# A minibinder against bacterial molybdopterin synthase

The starting design was a helical minibinder of 81 residues, set against the catalytic subunit of a bacterial molybdopterin synthase.

Target sequence: MKSVLPSTPIVTLKPKIEDSFAITFAPLSLEEIHALADDSANGAVVVMSGMVRNQTDGKPVVSLEYQAYEPMALRVFYQIAADIRSAWPAVNRVVIHHRIGRLQVGQISVLVAIGCPHRSEAFAACRYAIDTLKHNAPIWKKEHWQDGSSTWVSIGACEQSGQNC

Starting binder: QSKSMRQFERLLKRYMRLEKKVFELEEEPDEDKEDEAEEEIDELEEDIREFKRKNPGFKKLAKRLMKVTKMLKGYLEEIRQ

Here is the predicted structure of the unmutated complex.
Amino acid sequence: MKSVLPSTPIVTLKPKIEDSFAITFAPLSLEEIHALADDSANGAVVVMSGMVRNQTDGKPVVSLEYQAYEPMALRVFYQIAADIRSAWPAVNRVVIHHRIGRLQVGQISVLVAIGCPHRSEAFAACRYAIDTLKHNAPIWKKEHWQDGSSTWVSIGACEQSGQNC
Amino acid sequence: QSKSMRQFERLLKRYMRLEKKVFELEEEPDEDKEDEAEEEIDELEEDIREFKRKNPGFKKLAKRLMKVTKMLKGYLEEIRQ
């Protein structure tokens, strides 16, 4: 898997006041995430919702467990937002909330929302955010199977489509 | 749990402990502890490479762990400047 190193030192990054980033044990809310990305200047808010599915490769999944060290994960989110603004300067809201702990099928594991005056940049930035998060964020997923076994699984988007995502 | 899964979990726990160490060093710099952390990161990288070679079924997980371990080394280098 190819790694994209940040162009701005991650240690010195601070979140912008208009952005919102979270690693939380609490359930995620679509209404809340949309509101955090909304602004009178935004003609577009694009939201991507990552959901716990009932199977992986045909094998029934009972539940998922996500683990992360919050400060490290947040630094990666800050870098994603910085990269987004470098690529799409009109984006004015970047929201990334990831749930950790044990989740059941149908629950939301991650919400990404991008607020922007125009939809084209919002779609592009949202796609970049979720793909980059799945490649670079140190967030770990353990699947619990119907047969009582469990295994760690990769959450990277490139693994679903090969190395050239 | 399989033997390979337990080995992966031990590597992941080592990585997570190093995350905490590096962030503690950001708050309270200490050159000796920075040297120690760098050595521990290098050792972890070698152990991840060996784990990947011995465990083809964990290739994707091992590559991911290597990626974030290298990112953590980069953070430590930025702290040390």

The binder lay with its first and third helices against the target. At one end, binder Phe8, Leu12, Leu61, Leu65 and Val68 gathered around target Trp140 and Trp152. Farther along, binder Glu19 and Phe23 met target Tyr69 and Met72, while binder Arg64 and Lys67 hydrogen-bonded to the target stretch from Lys134 to Ala137.

All structures and binding outcomes here were computed, and none was measured experimentally. Each candidate was built from, and compared with, the best design so far, the incumbent.

## The tryptophans and the Tyr69 patch

The first candidate, E26R with L61F, was predicted to bind far worse and could not be placed reliably on the target. Binder Glu26 had formed a salt bridge with target Arg75, and Leu61 had rested against target Trp152, Val153 and Ser154. Charge repulsion or crowding could have been responsible.

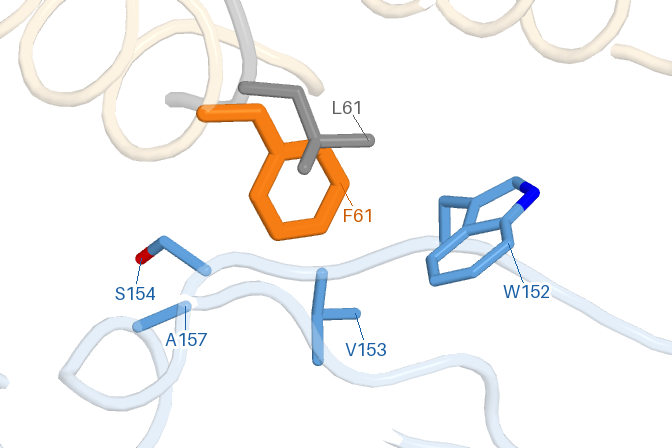
L61F beside target Trp152, Val153 and Ser154, with the old side chain gray, the new one orange and target residues blue. In every panel, a dashed line is a polar contact in that particular model; the text follows the consensus of the predictions, so the two can differ.

F23H left computed binding about the same. Histidine kept the binder's contact with target Tyr69 and Pro71 but lost Met72, suggesting that this site did not require phenylalanine. The starting design stayed.

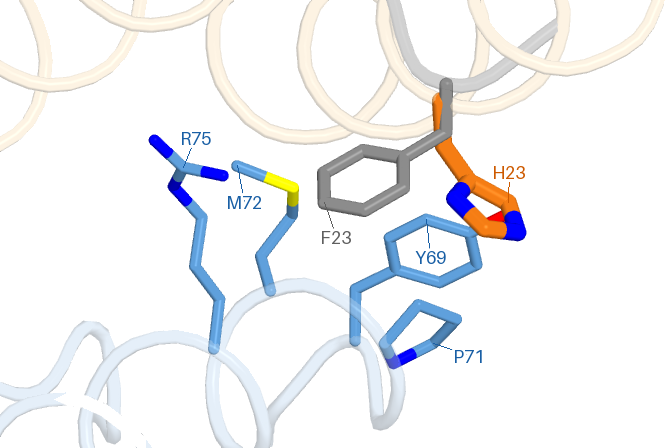
F23H near target Tyr69, Pro71, Met72 and Arg75.

With L12F and E19Q, predicted affinity fell steeply, and no dependable binding mode emerged. Binder Leu12 had touched both target tryptophans, where a rigid ring may have fitted poorly, but Glu19, beside target Tyr69 and Met72, had changed too.

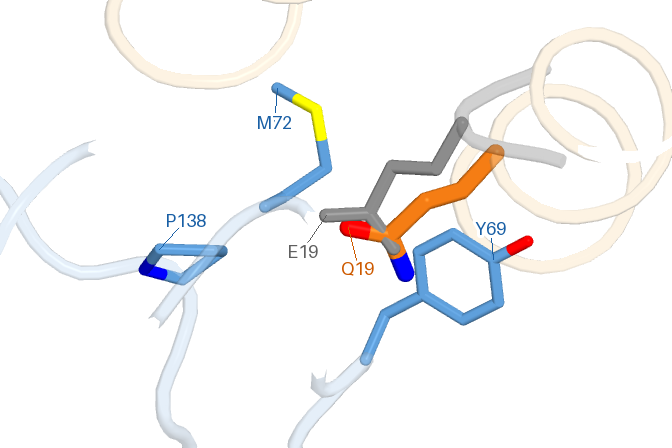
E19Q near target Tyr69, Met72 and Pro138.

Q1Y, L12F and F23W together were predicted to impair binding severely, leaving the binder's placement uncertain. Binder Gln1 had made no lasting contact, so suspicion fell on the enlarged side chains facing the target's tryptophans and Tyr69.

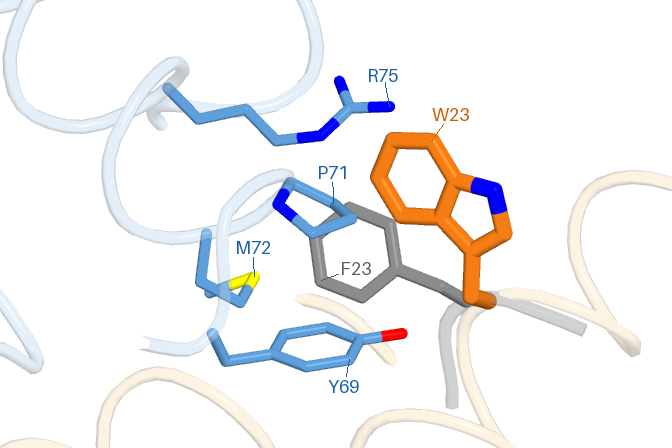
F23W near target Tyr69, Pro71, Met72 and Arg75.

Computed binding also dropped sharply for E9F, L12H and F23S, with no trustworthy complex to inspect. The swaps removed binder Glu9's salt bridge to target Lys142 and hydrogen bond to Trp152, put a polar ring by the tryptophans, and shrank the side chain facing Tyr69. Their effects could not be separated.

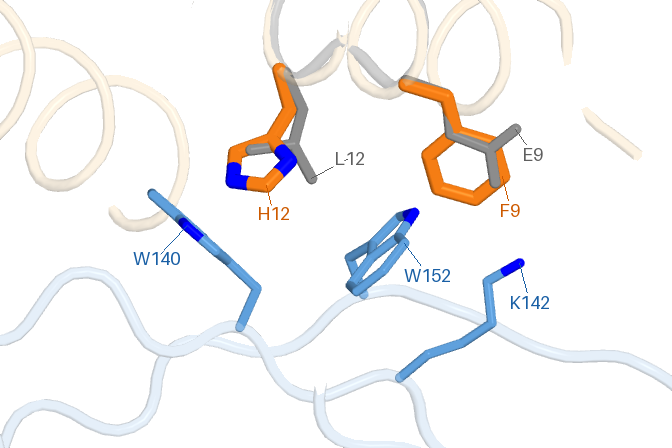
L12H and E9F laid onto the earlier design's pose, near target Trp140, Lys142 and Trp152.

E19V with L61Y was predicted to bind much worse, again without a reliable pose. Valine shortened the reach toward target Tyr69 and Met72 and is a poor helix former. Both candidates with a ring at binder position 61 had now fared badly, hinting at limited room beside target Trp152. The starting design remained the incumbent.

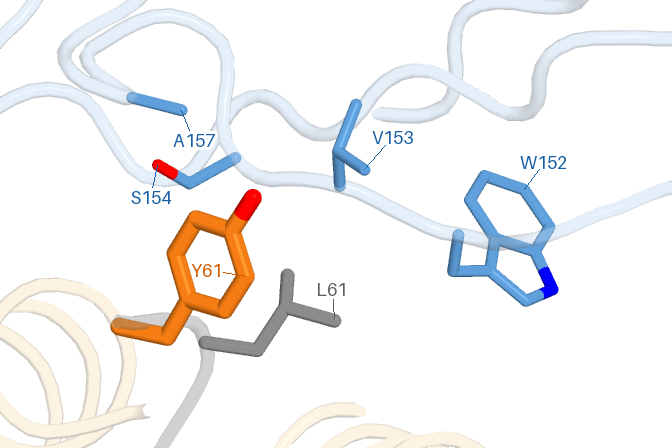
L61Y beside target Trp152, Val153 and Ser154.

## The stretch around target Asn136

M71I was predicted to improve binding and became the incumbent. Binder Met71 had leaned on target Met72, whereas isoleucine settled against Asn136. A compact, less flexible side chain may have suited that spot. Contacts alone did not explain the gain, since others were lost, including binder Glu9's salt bridge and Tyr75's contact with target Ile10.

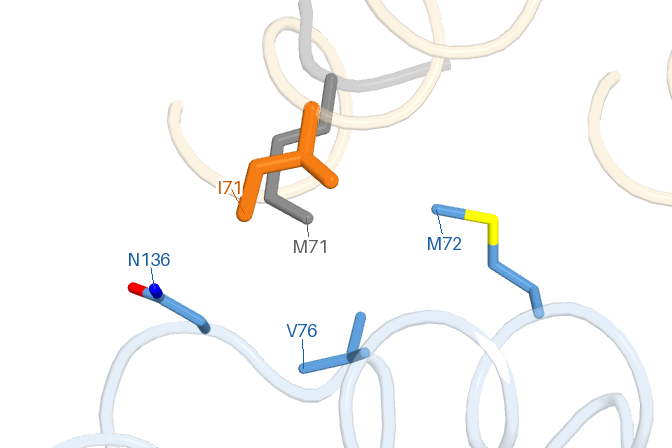
M71I near target Met72, Val76 and Asn136.

Predicted affinity rose again with E19Q, R64K and K67R, all of which were carried forward. Binder Gln19 still met target Tyr69 and Met72, and Lys64 kept the hydrogen bonds to the backbone of target Lys134 and Ala137, though it lost Ile155. Binder Arg67 retained the bond to target Asn136 and added contact with His135, while Tyr75 and Glu78 gained contact with target Ile10. No single swap could take the credit, but E19Q's presence here made L12F the likelier culprit in their earlier pairing.

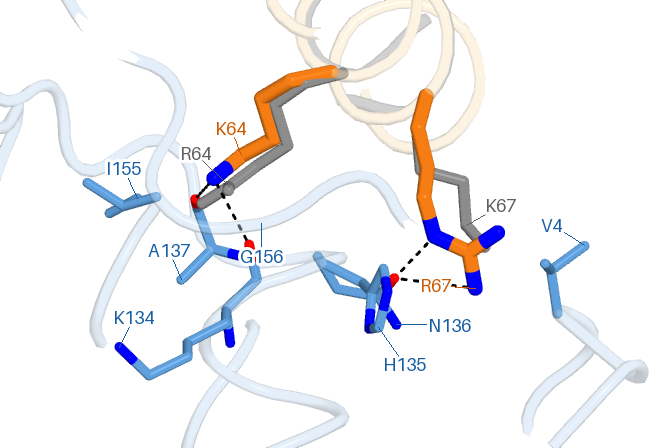
R64K and K67R near target Lys134, His135, Asn136 and Ala137.

## Around target Trp140 and its neighbors

F23A with L65M made no appreciable difference to computed binding and was not kept. Alanine touched only target Tyr69, giving up Pro71, Met72 and Arg75, while methionine took over leucine's contact with Trp140. Binder Tyr15 and Leu72 gained contacts with target Trp140 and Met72, respectively, perhaps offsetting the loss.

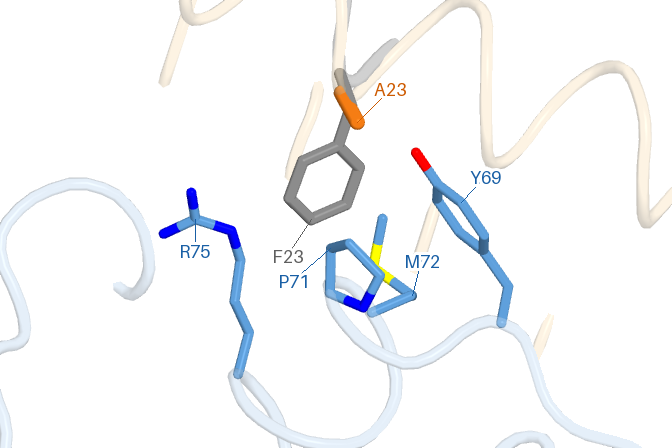
F23A near target Tyr69, Pro71, Met72 and Arg75.

E9Y was predicted to impair binding. Tyrosine still lay against target Trp152 and hydrogen-bonded to its backbone, but binder Met5 and Phe8 lost that tryptophan, and Met5 also lost target Thr151. The ring seemed to displace useful neighbors, despite a new bond from binder Lys64 to target Ser154.

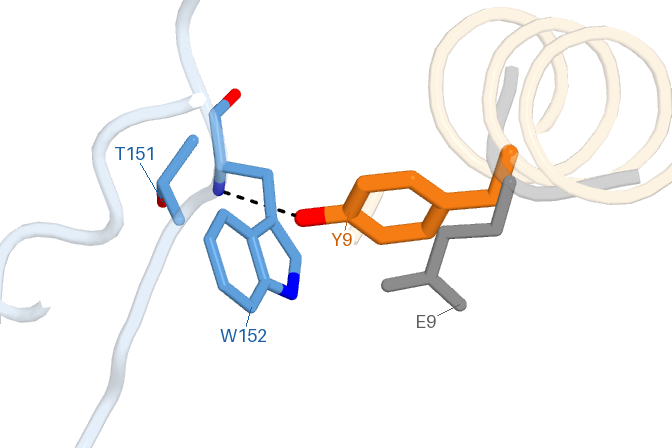
E9Y beside target Thr151 and Trp152.

Computed binding went down with V68F and E78K. Phenylalanine added target Asn136 and Ala137 to valine's contacts with Pro138 and Trp140, but binder Tyr15 lost Pro138, and Lys64 lost its bond to Ala137. Meanwhile, binder Lys78 gave up glutamate's contacts with target Pro9, Ile10 and Val11, including backbone hydrogen bonds. Either swap could have done the damage.

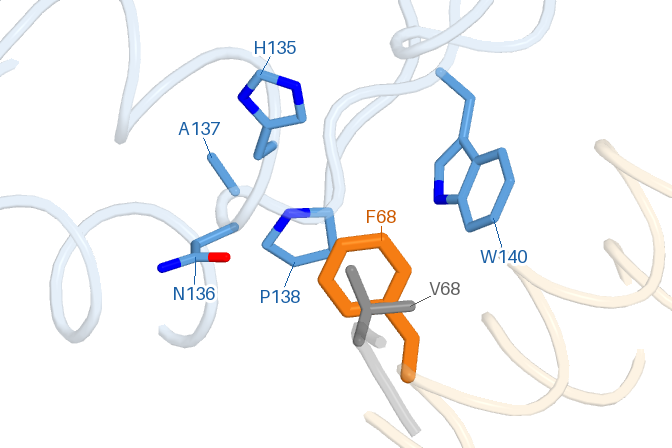
V68F near target Asn136, Ala137, Pro138 and Trp140.

L12R with F23D was predicted to bind about as well as the incumbent, which stayed. Binder Arg12 kept both target tryptophans and added a hydrogen bond to Gln67; its flexible chain may have stood in for leucine as rings could not. Binder Asp23 traded nonpolar contacts for a hydrogen bond to target Tyr69 and a salt bridge with Arg75.

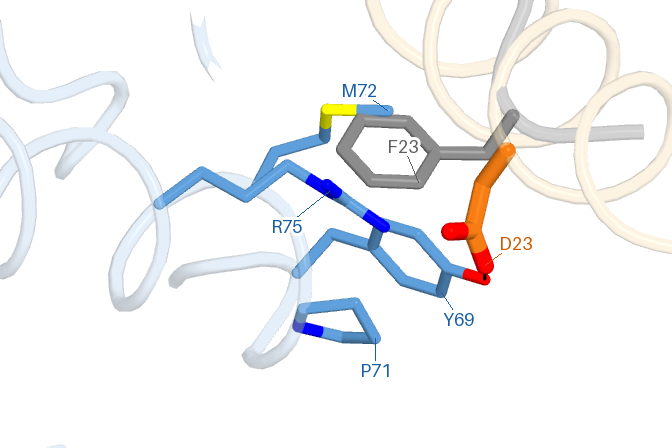
F23D near target Tyr69, Pro71, Met72 and Arg75.

For M5Q with M16F, predicted affinity rose, and this candidate became the incumbent. Binder Met16 had been touching only target Trp140, whereas phenylalanine also reached Gln67, Ala68 and Tyr69, linking the two patches. Binder Gln5 stayed against target Thr151 and hydrogen-bonded to the backbone of Trp152, while Glu9 lost its hold on that residue. Both swaps plausibly contributed.

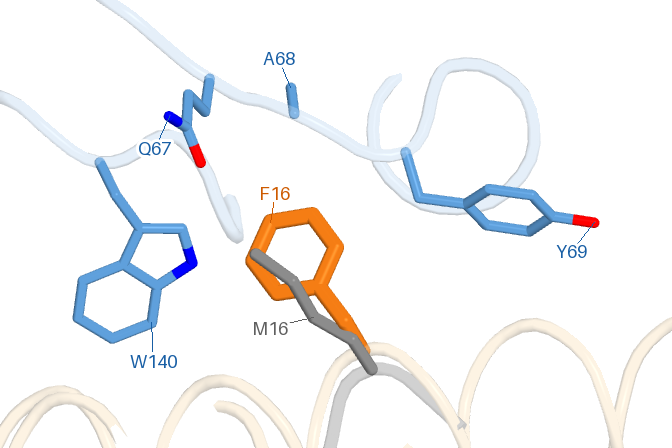
M16F among target Gln67, Ala68, Tyr69 and Trp140.

Q1E, L12A and K64I sent computed binding far down, and no credible pose remained. Binder Gln1 had only grazed the target. The likelier causes were alanine's short reach toward the tryptophans and isoleucine's inability to replace lysine's hydrogen bonds to target Lys134 and Ala137.

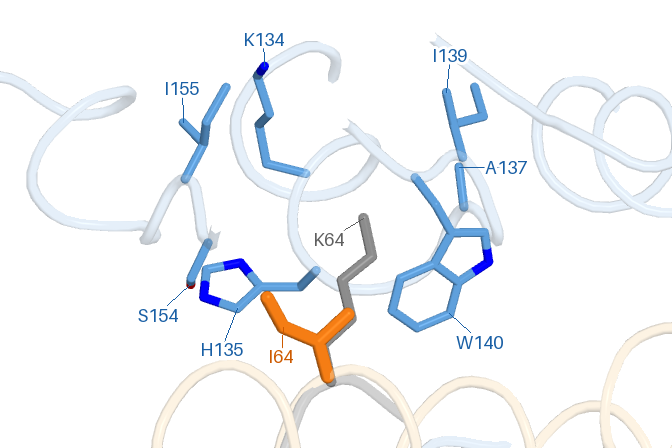
K64I laid onto the earlier design's pose, near target Lys134, His135, Ala137 and Trp140.

## Along the binder's first helix

K3R with R17A left predicted affinity essentially unchanged and was not adopted. Neither binder position made steady contact with the target, before or after.

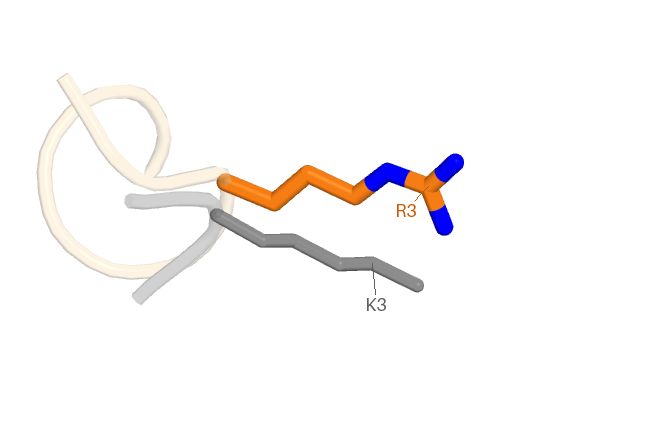
K3R, with no target residue close enough to be drawn.

The candidate carrying Q5E, F8I and E26H was predicted to bind far worse. Binder Glu5 lost the bond to target Trp152, Ile8 no longer held either tryptophan, and His26 only brushed target Val11 and Arg75. The binder shifted, and its Phe16 lost target Gln67, Ala68 and Tyr69. Removing the ring at position 8 was a plausible cause, though not an isolated one.

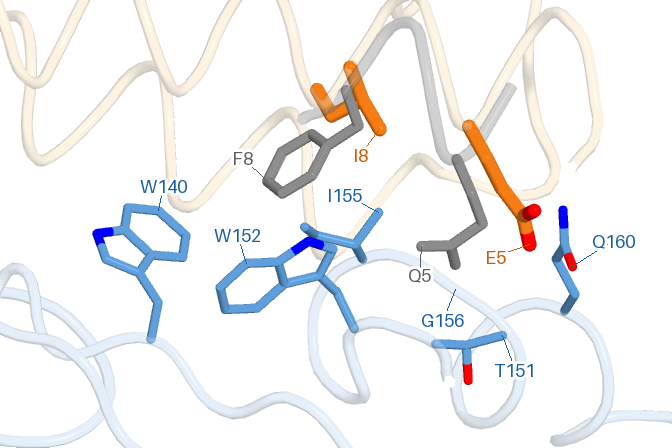
Q5E and F8I near target Trp140, Thr151 and Trp152.

F16L alone was predicted to impair binding severely. Leucine lost target Gln67, Ala68 and Tyr69 and scarcely reached Trp140. Binder Phe8 also lost both tryptophans, and Leu61 lost target Trp152, suggesting that the broad ring at position 16 had steadied the wider interface.

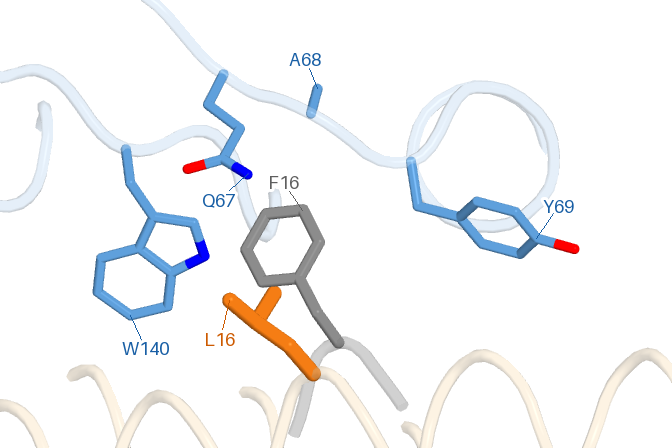
F16L among target Gln67, Ala68, Tyr69 and Trp140.

With E9P and L12I, computed binding fell a long way. Binder Pro9 touched target Trp152, which glutamate had only skimmed, and Ile12 kept both tryptophans. However, the pose moved, and binder Gln5 and Phe8 lost Trp152. Proline may have distorted the helix, and isoleucine's branching may have added strain.

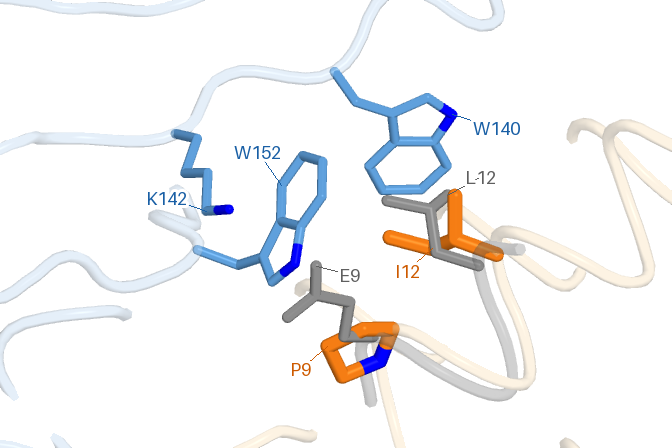
L12I and E9P near target Trp140, Lys142 and Trp152.

## What the target wants

The best design carried M5Q, M16F, E19Q, R64K, K67R and M71I. It was predicted to bind far better than the start, with a confidently modelled interface.

Best binder: QSKSQRQFERLLKRYFRLQKKVFELEEEPDEDKEDEAEEEIDELEEDIREFKRKNPGFKKLAKKLMRVTKILKGYLEEIRQ

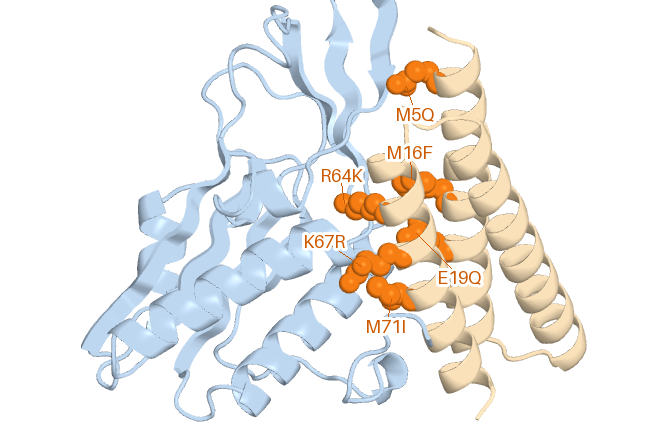
The whole final complex, with the target pale blue, the binder pale orange and side chains that differ from the start as orange spheres.

The predictions favored nonpolar cover for target Trp140 and Trp152, supplied by binder Phe8, Leu12, Leu61, Leu65 and Val68. Single swaps gave the clearest preferences: phenylalanine over leucine at binder position 16, spanning target Trp140 to Tyr69, and isoleucine over methionine at 71, against target Asn136.

Around that core, the favored design placed hydrogen-bond donors on the binder: Gln5 toward the backbone of target Trp152, Lys64 toward that of Lys134 and Ala137, and Arg67 toward Asn136. Binder Gln19 lay against target Tyr69 and Met72. Binder position 23 was permissive, with histidine, alanine and aspartate all appearing without predicted loss, as did arginine at 12 and methionine at 65.

The predictions argued against tyrosine at binder position 9. On weaker evidence from combined swaps, they also disfavored rings at 12, 61 and 68, smaller side chains at 8 and 12, proline at 9, and losing the donor at 64 or the glutamates at 26 and 78.